Student: How can an antibody grip a site where aromatic rings lie among lysines, arginine and glutamates, so that covering oily surface also means accommodating charges? The target is an ACB domain-containing protein from Porcisia hertigi.

Its sequence is: MSAADFNAALAYVRSLPKERSAKIDNNTKLKFYSLYKQATEGDVKGPRPWAVKVEARAKWDAWNSCKGMSSDDAKAAYVKTLVAVLKARGIQLKFGAKVPSKL

The starting antibody Fv is: VH: EVQLVESGGGLVQPGGSLRLSCAASGYDITSDDIHWVRQAPGKGLEWVGYNDPAIDSTNYNEKFKGRFTISSDKSKNTAYLQMNSLRAEDTAVYYCSRASYFTPIEYWGQGTLVTVSS VL: DIQMTQSPSSLSASVGDRVTITCRASQAIYKVLAWYQQKPGKAPKLLIYSASRLETGVPSRFSGSGSGTDFTLTISSLQPEDFATYYCQEDLNFRITFGQGTKVEIK

Predicted starting complex, target first:
């Protein structure tokens, strides 16, 4: 996986129309978030948020599940995650080619 | 209704310090990133940095690293911009804004003016 | 970091004119590009996101196009309330870069 493949996958996810990004389940959103953080910032820092802080705790837990992954491995996993999401929707993405207009 | 309200701007002498607040209402700040953007009089928009309040991660425009600190207090639903060693060129309106991984920036505060002058 | 070059820096046009503003990224940003309108004394207002998608409540005379590095904001029929400064903005890697701005003056 090249740095260009990661950047293309990141751009694809981040340019999704609001109505389509709203259809992505929270666990999948957290997976993209956590792999991005691991790839760019490394292992999660700071204590686990208290249970009452549901959203903060979910973000922390997702990032913590990536602990120990290298930047390159996290980038590759990010790309693979997008490919799997698109395959489940019948979209074949070939990196290095034009990004599809549908998702 | 989502709102972001900046406060803490004012007149300060060169070399001084000032802390700006961004009070959020209508949502929990741990949901999304908070960005700080400034605009000098008659000039364009300049990104200062962001904080992800859920996990206290930050990222800065290199221009401000070391002088400015972005933080948040989840219990007060408030983000902060601490500015140190202020210079005349830091005179600007400072905005906070809300952004996420999956949605564009839609929400801006009204801005707070910082004037750095002798 | 990515640099955004916006042109022109200013323009004058009449009500009813078609206005075109361009923005170029120093490297590929795909469609991760937004356009903002700012009137004097006000916060910026989002017009266009994802290069071409109109924000809710924005008049249809505004449109955006482009992908990769070259982007265009078009106002199909300029109205008096469109007097403002327009900025492009990218945030592909969550580090934001704005264009220098384009001031649109109505004759």
């Amino acid at each position: 996986m090249s740095a260009a493949d990661f950047n293309a996958a990141l751009a694809y996810v981040r340019s999704l129309p609001k109505e389509r990004s709203a259809k992505i389940d929270n666990n999948t959103k957290l997976k993209f978030y956590s792999l991005y953080k691991q790839a760019t910032e490394g292992d999660v820092k700071g204590p686990r948020p208290w249970a009452v802080k549901v959203e903060a705790r979910a973000k922390w837990d997702a990032w913590n599940s990536c602990k120990g992954m290298s930047s390159d491995d996290a980038k590759a996993a990010y790309v693979k995650t997008l490919v799997a999401v698109l395959k489940a929707r019948g979209i074949q993405l070939k990196f290095g080619a034009k990004v599809p207009s549908k998702l | 209704e989502v709102q972001l309200v900046e406060s803490g701007g004012g007149l300060v002498q060169p070399g001084g310090s000032l802390r700006l607040s961004c009070a959020a209402s209508g949502y929990d700040i741990t949901s999304d990133d908070i960005h700080w953007v400034r605009q000098a009089p008659g000039k364009g928009l300049e990104w200062v940095g962001y904080n992800d309040p859920a996990i206290d991660s930050t990222n800065y425009n290199e221009k401000f690293k070391g002088r400015f600190t972005i933080s948040s207090d989840k219990s007060k639903n408030t983000a902060y911009l601490q500015m140190n060693s202020l210079r005349a060129e830091d005179t600007a309106v400072y905005y906070c804004s809300r952004a996420s991984y999956f949605t564009p920036i839609e929400y801006w505060g009204q801005g707070t003016l910082v004037t750095v002058s002798s | 970091d990515i640099q955004m070059t916006q042109s022109p820096s200013s323009l004058s046009a009449s009500v009813g004119d078609r206005v075109t503003i361009t923005c170029r990224a120093s490297q590929a940003i795909y469609k991760v590009l937004a356009w903002y309108q700012q009137k004097p004394g006000k916060a910026p207002k989002l017009l266009i996101y994802s290069a071409s998608r109109l924000e809710t409540g924005v008049p249809s005379r505004f449109s955006g196009s482009g992908s990769g590095t070259d982007f265009t904001l078009t106002i199909s029929s300029l109205q008096p309330e469109d007097f403002a400064t327009y900025y492009c903005q990218e945030d592909l890697n969550f580090r934001i870069t704005f264009g220098q701005g384009t001031k649109v003056e109505i004759k």

Tutor: The structures and all effects on binding here are computed predictions, with no laboratory measurement behind them. Residues are numbered sequentially along each chain, not by an antibody scheme. Each variant is compared with the parent sequence, the best design up to that point.

Student: Light-chain Phe94, in CDR-L3, rests against target Arg14 and Tyr36. What does Phe94Trp do?

Tutor: It is predicted to diminish binding sharply. No reliable bound arrangement emerges, so I can only infer that the larger ring fits poorly. Phe94 stays.

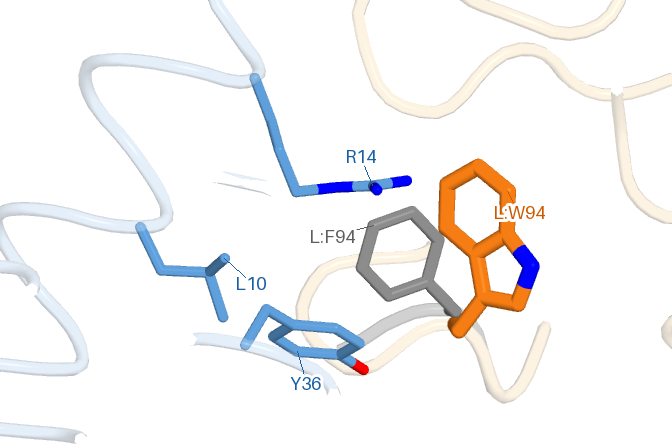
Light-chain Phe94Trp, with the old side chain gray, the new one orange, and target Leu10, Arg14 and Tyr36 blue. These views use one predicted model apiece and draw its polar contacts as dashes; only those that persist from model to model count as bonds in the text.

Student: In CDR-L1, light-chain Tyr30 lies on target Asn7, Ala8 and Ala11. How about Tyr30Trp?

Tutor: It scores level with the parent sequence and is not kept. Tryptophan covers the same residues, suggesting that either ring suits this stretch of helix.

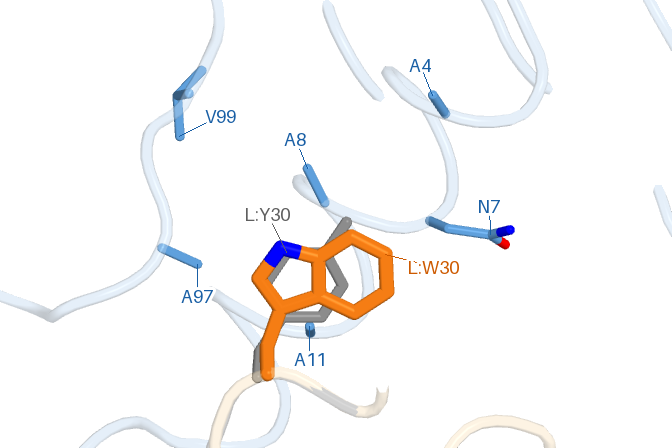
Light-chain Tyr30Trp beside target Ala4, Asn7, Ala8 and Ala11.

Student: What if light-chain Phe94Pro replaces the ring against target Arg14 and Tyr36?

Tutor: That variant underperforms in silico and is dropped. Proline touches target Tyr36 and Thr40 but no longer Arg14, and neighboring light-chain Asn93 loses its backbone hydrogen bond to Tyr36. Proline may be reshaping the loop.

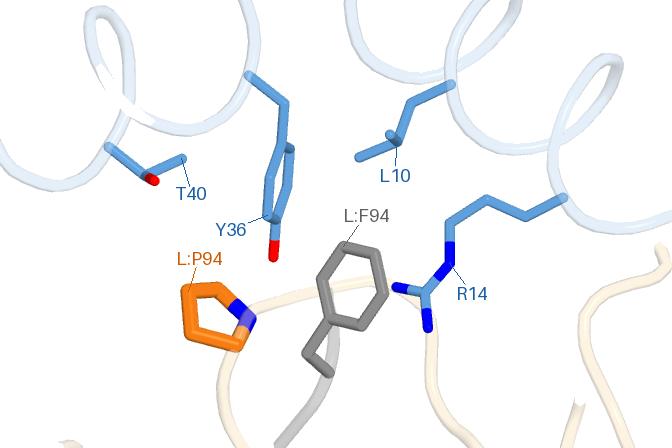
Light-chain Phe94Pro with target Arg14, Tyr36 and Thr40.

Student: Heavy-chain Tyr50, in CDR-H2, only grazes target Lys37 and Glu41. What happens with Tyr50Arg?

Tutor: The modelled interaction gets stronger, and this becomes the parent sequence. The arginine sits near the like charge of Lys37, which hardly explains a gain, though Glu41 may compensate. Elsewhere, heavy-chain Thr103 now touches target Lys18, and light-chain Tyr49 gains a hydrogen bond to that lysine's backbone.

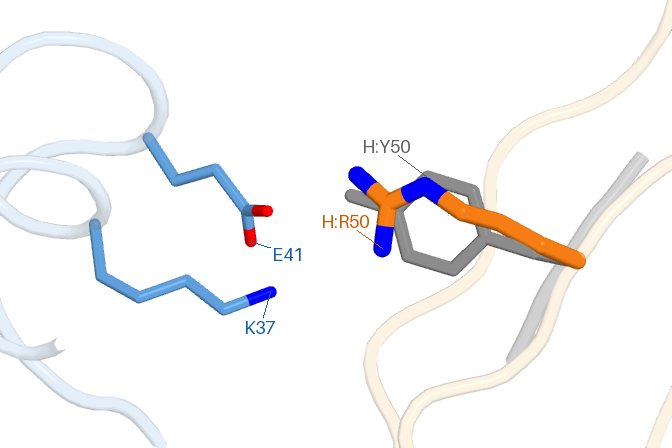
Heavy-chain Tyr50Arg near target Lys37 and Glu41.

Student: That light-chain Tyr49, a framework residue, also leans on target Lys18. How does Tyr49Phe fare?

Tutor: It scores far below the parent sequence, so tyrosine stays. The complex is too uncertain to read contacts from. Removing the hydrogen-bonding hydroxyl while adding nothing in return may be the cause.

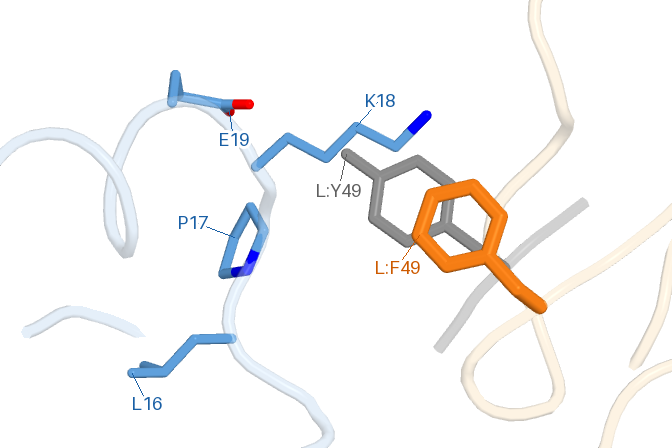
Light-chain Tyr49Phe beside target Pro17, Lys18 and Glu19.

Student: Heavy-chain Ala54, in CDR-H2, nestles against target Ala56 and Lys59. What about Ala54Gly?

Tutor: The change is computed to be unfavorable and is discarded. Glycine only brushes target Pro49 and Ala56. Heavy-chain Thr30 also loses its backbone hydrogen bond to target Lys59, and heavy-chain Asp52 its salt bridge to target Lys37. Alanine's methyl probably fills space and steadies the loop.

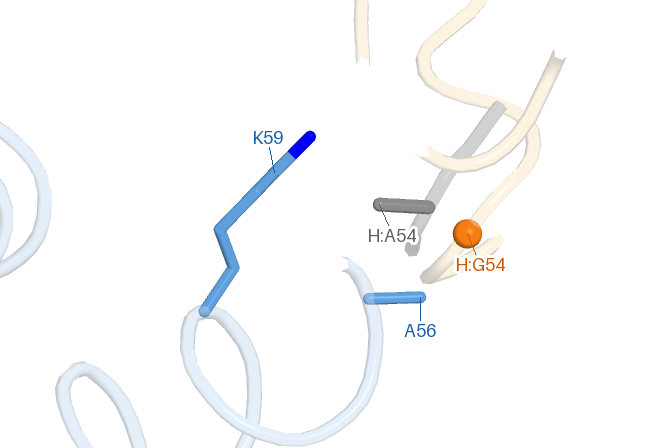
Heavy-chain Ala54Gly with target Ala56 and Lys59.

Student: Back at target Arg14 and Tyr36, what does light-chain Phe94Leu give?

Tutor: The modelled interaction gets much weaker, so Phe94 remains. Leucine touches the same residues, but several heavy-chain contacts with target Lys37 and Lys59 disappear. Given the tryptophan and proline results, the position seems to need phenylalanine's particular size and flat shape.

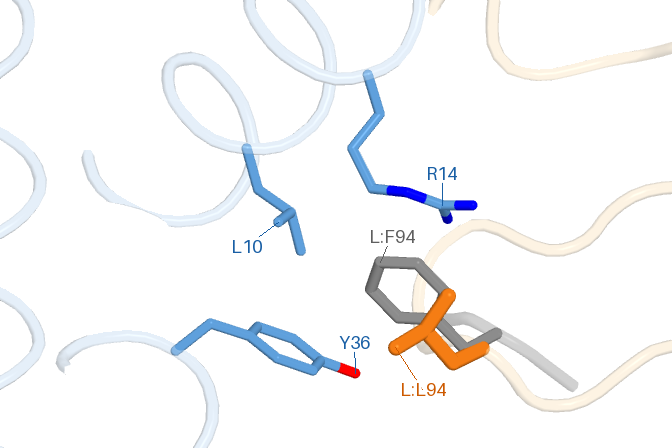
Light-chain Phe94Leu with target Leu10, Arg14 and Tyr36.

Student: Light-chain Lys31, in CDR-L1, makes only glancing contact with target Ser15 and Ser101. And Lys31Leu?

Tutor: It underperforms badly in silico and is set aside. Leucine skims the same serines and target Leu103, so the contacts do not explain the drop.

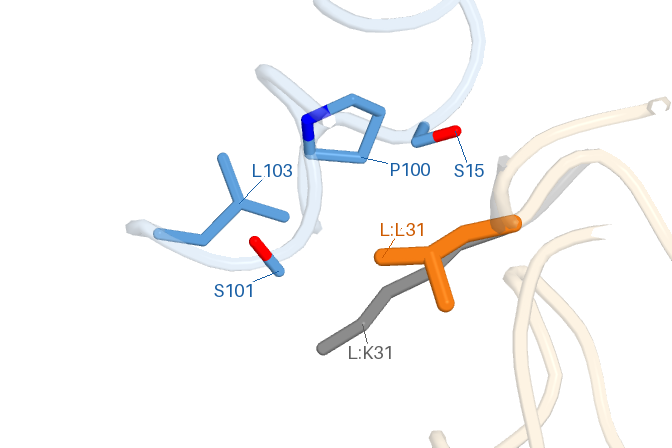
Light-chain Lys31Leu near target Ser15, Ser101 and Leu103.

Student: In CDR-L2, light-chain Arg53 lies against target Pro17. What follows from Arg53Ser?

Tutor: It is predicted to diminish binding, and arginine is retained. Serine scarcely reaches Pro17, although light-chain Tyr49 now touches it, and the salt bridge from heavy-chain Asp52 to target Lys37 is lost. Arginine's reach, and its charge near target Glu19, may both matter.

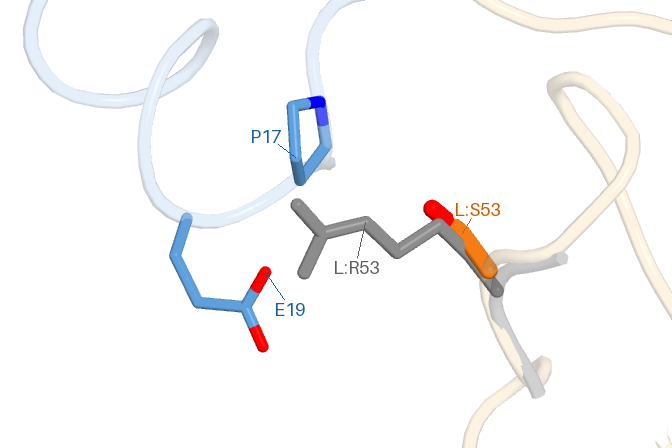
Light-chain Arg53Ser beside target Pro17 and Glu19.

Student: Heavy-chain Tyr101, in CDR-H3, sits among target Val13, Phe32, Tyr33, Tyr36 and Tyr78. It hydrogen bonds to Tyr78 and, through its backbone, to target Arg14. What does Tyr101Phe do?

Tutor: It is predicted to boost binding and is carried forward. Phenylalanine keeps the backbone bond and contacts Phe32, Tyr33 and Tyr36, giving up the bond to Tyr78. A nonpolar ring plausibly suits this aromatic pocket, but the contacts do not show why it scores higher.

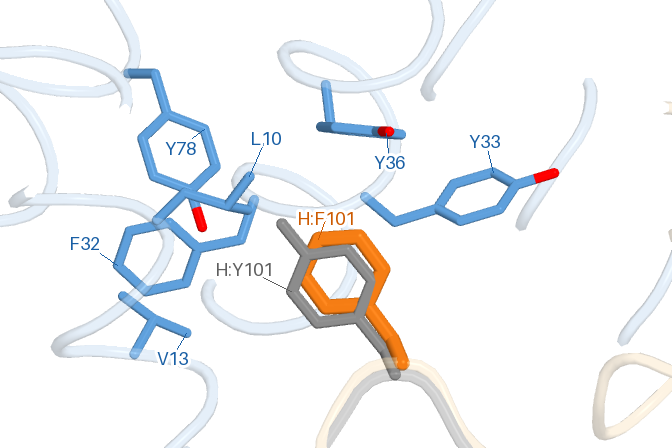
Heavy-chain Tyr101Phe among target Phe32, Tyr33, Tyr36 and Tyr78.

Student: Heavy-chain Ile55, in CDR-H2, presses on target Trp60 and Trp63. How does Ile55Val compare?

Tutor: It outperforms the parent sequence in silico and replaces it. Valine touches both tryptophans, while heavy-chain Ser57 gains hydrogen bonds to target Lys37 and Glu41. The smaller side chain may let the loop settle nearer those partners.

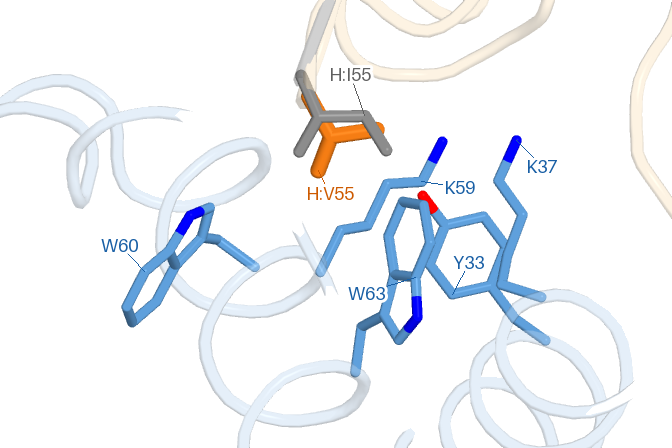
Heavy-chain Ile55Val with target Lys37, Trp60 and Trp63.

Student: Light-chain Val32, in CDR-L1, meets target Ala11 and Arg14. What about Val32Trp?

Tutor: That is computed to be strongly unfavorable, so valine stays. The antibody cannot be placed on the target with confidence. A bulky indole probably lacks room against this helix.

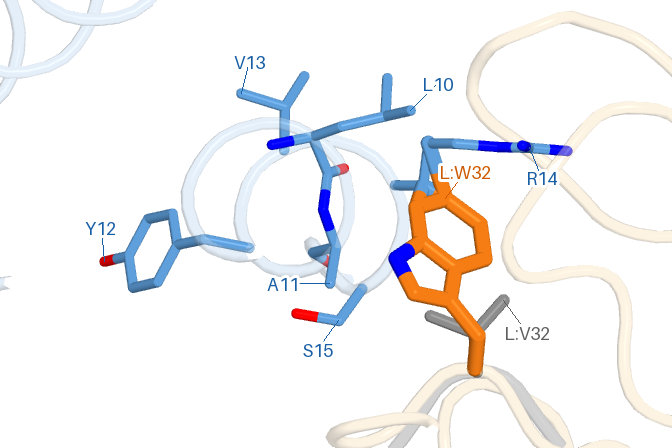
Light-chain Val32Trp beside target Ala11, Arg14 and Ser15.

Student: Heavy-chain Ser31, in CDR-H1, hydrogen bonds to target Glu55 and, by its backbone, to Lys59. What comes of Ser31Tyr?

Tutor: Predicted binding is essentially unchanged, and serine remains. Tyrosine keeps the backbone bond and lies against Glu55 instead of hydrogen bonding to it, apparently an even trade.

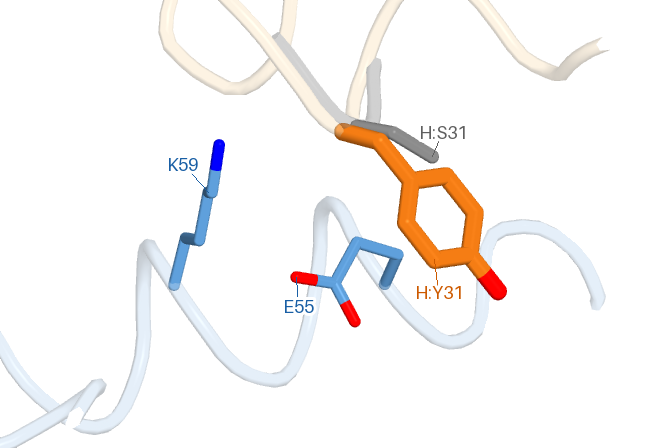
Heavy-chain Ser31Tyr with target Glu55 and Lys59.

Student: Heavy-chain Phe101 now touches target Phe32, Tyr33, Tyr36 and Tyr78, with its backbone bonded to Arg14. What if Phe101Tyr restores the hydroxyl?

Tutor: The variant scores about the same, so Phe101 stays. Tyrosine reaches target Val13 and hydrogen bonds to Tyr78 and the Phe32 backbone, perhaps just repaying the cost of taking its hydroxyl out of water. Phenylalanine's earlier advantage may depend on the surrounding sequence, which now includes heavy-chain Val55.

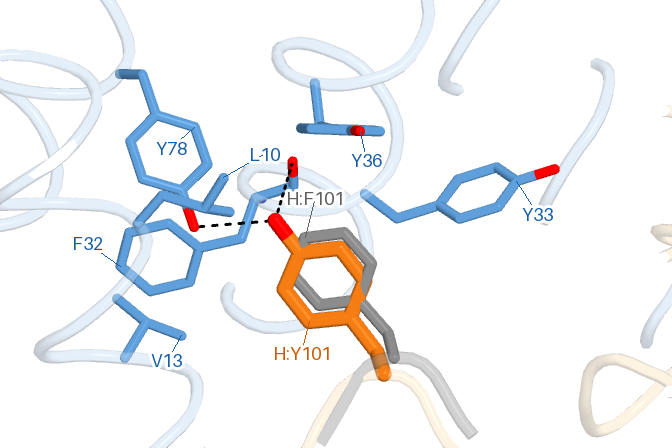
Heavy-chain Phe101Tyr among target Val13, Phe32, Tyr33, Tyr36 and Tyr78.

Student: Light-chain Tyr49 still rests on target Lys18 and bonds to its backbone. How does Tyr49Trp do?

Tutor: It is computed to be roughly neutral and is not adopted. Tryptophan lacks the hydrogen bond but covers target Pro17 as well as Lys18. That extra surface may supply compensation that phenylalanine cannot.

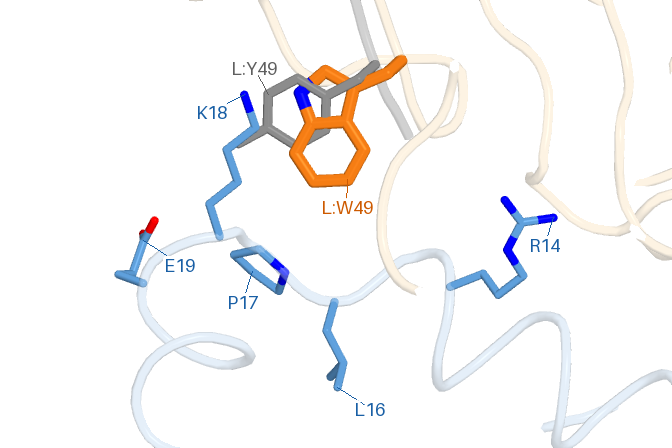
Light-chain Tyr49Trp beside target Pro17, Lys18 and Glu19.

Student: Heavy-chain Asp28, in CDR-H1, sits near another negative charge, target Glu55. What does Asp28Glu do?

Tutor: The modelled interaction holds about steady, and the parent sequence stands. Glutamate makes no lasting target contact, and light-chain Arg53 loses its salt bridge to target Glu19. Any relief from repulsion seems small or offset.

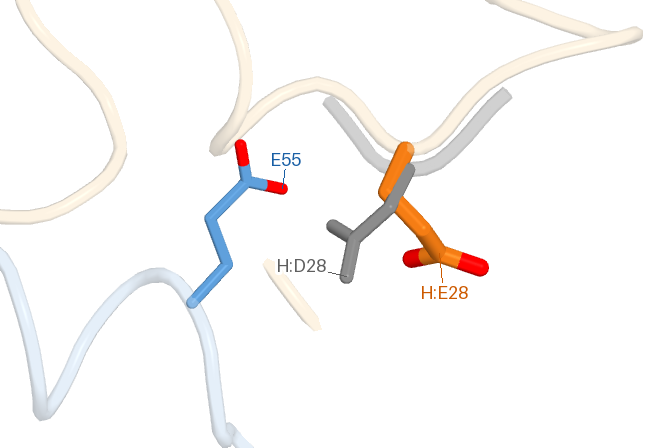
Heavy-chain Asp28Glu with target Glu55.

Student: Which design comes out best overall?

Tutor: The one combining heavy-chain Tyr50Arg, Ile55Val and Tyr101Phe with the original light chain. It scores far above the start, and its interface is confidently predicted.

Its sequence is: VH: EVQLVESGGGLVQPGGSLRLSCAASGYDITSDDIHWVRQAPGKGLEWVGRNDPAVDSTNYNEKFKGRFTISSDKSKNTAYLQMNSLRAEDTAVYYCSRASFFTPIEYWGQGTLVTVSS VL: DIQMTQSPSSLSASVGDRVTITCRASQAIYKVLAWYQQKPGKAPKLLIYSASRLETGVPSRFSGSGSGTDFTLTISSLQPEDFATYYCQEDLNFRITFGQGTKVEIK

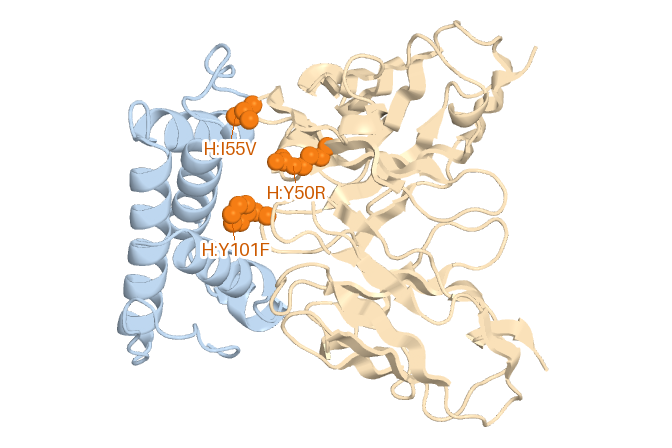
The final complex, with the target pale blue, the binder pale orange, and heavy-chain Arg50, Val55 and Phe101 as orange spheres.

Student: So what does this target want from a binder?

Tutor: The predictions favor well-sized nonpolar side chains bordered by polar partners. On the heavy chain, that means phenylalanine or tyrosine at 101 in the aromatic pocket, valine at 55 against target Trp60 and Trp63, and alanine over glycine at 54. In the best design's model, heavy-chain Arg50, Asp52 and Glu106 pair with target Glu41, Lys37 and Lys18 respectively, and light-chain Asp91 with target Arg14, though no variant probes those acidic binder residues.

On the light chain, the predictions favor phenylalanine at 94, compact valine at 32, tyrosine or tryptophan at 30 and 49, and keeping Lys31 and Arg53. They argue against tryptophan, proline or leucine at 94, great bulk at 32, phenylalanine at 49, and assuming that a residue with little target contact is free to change.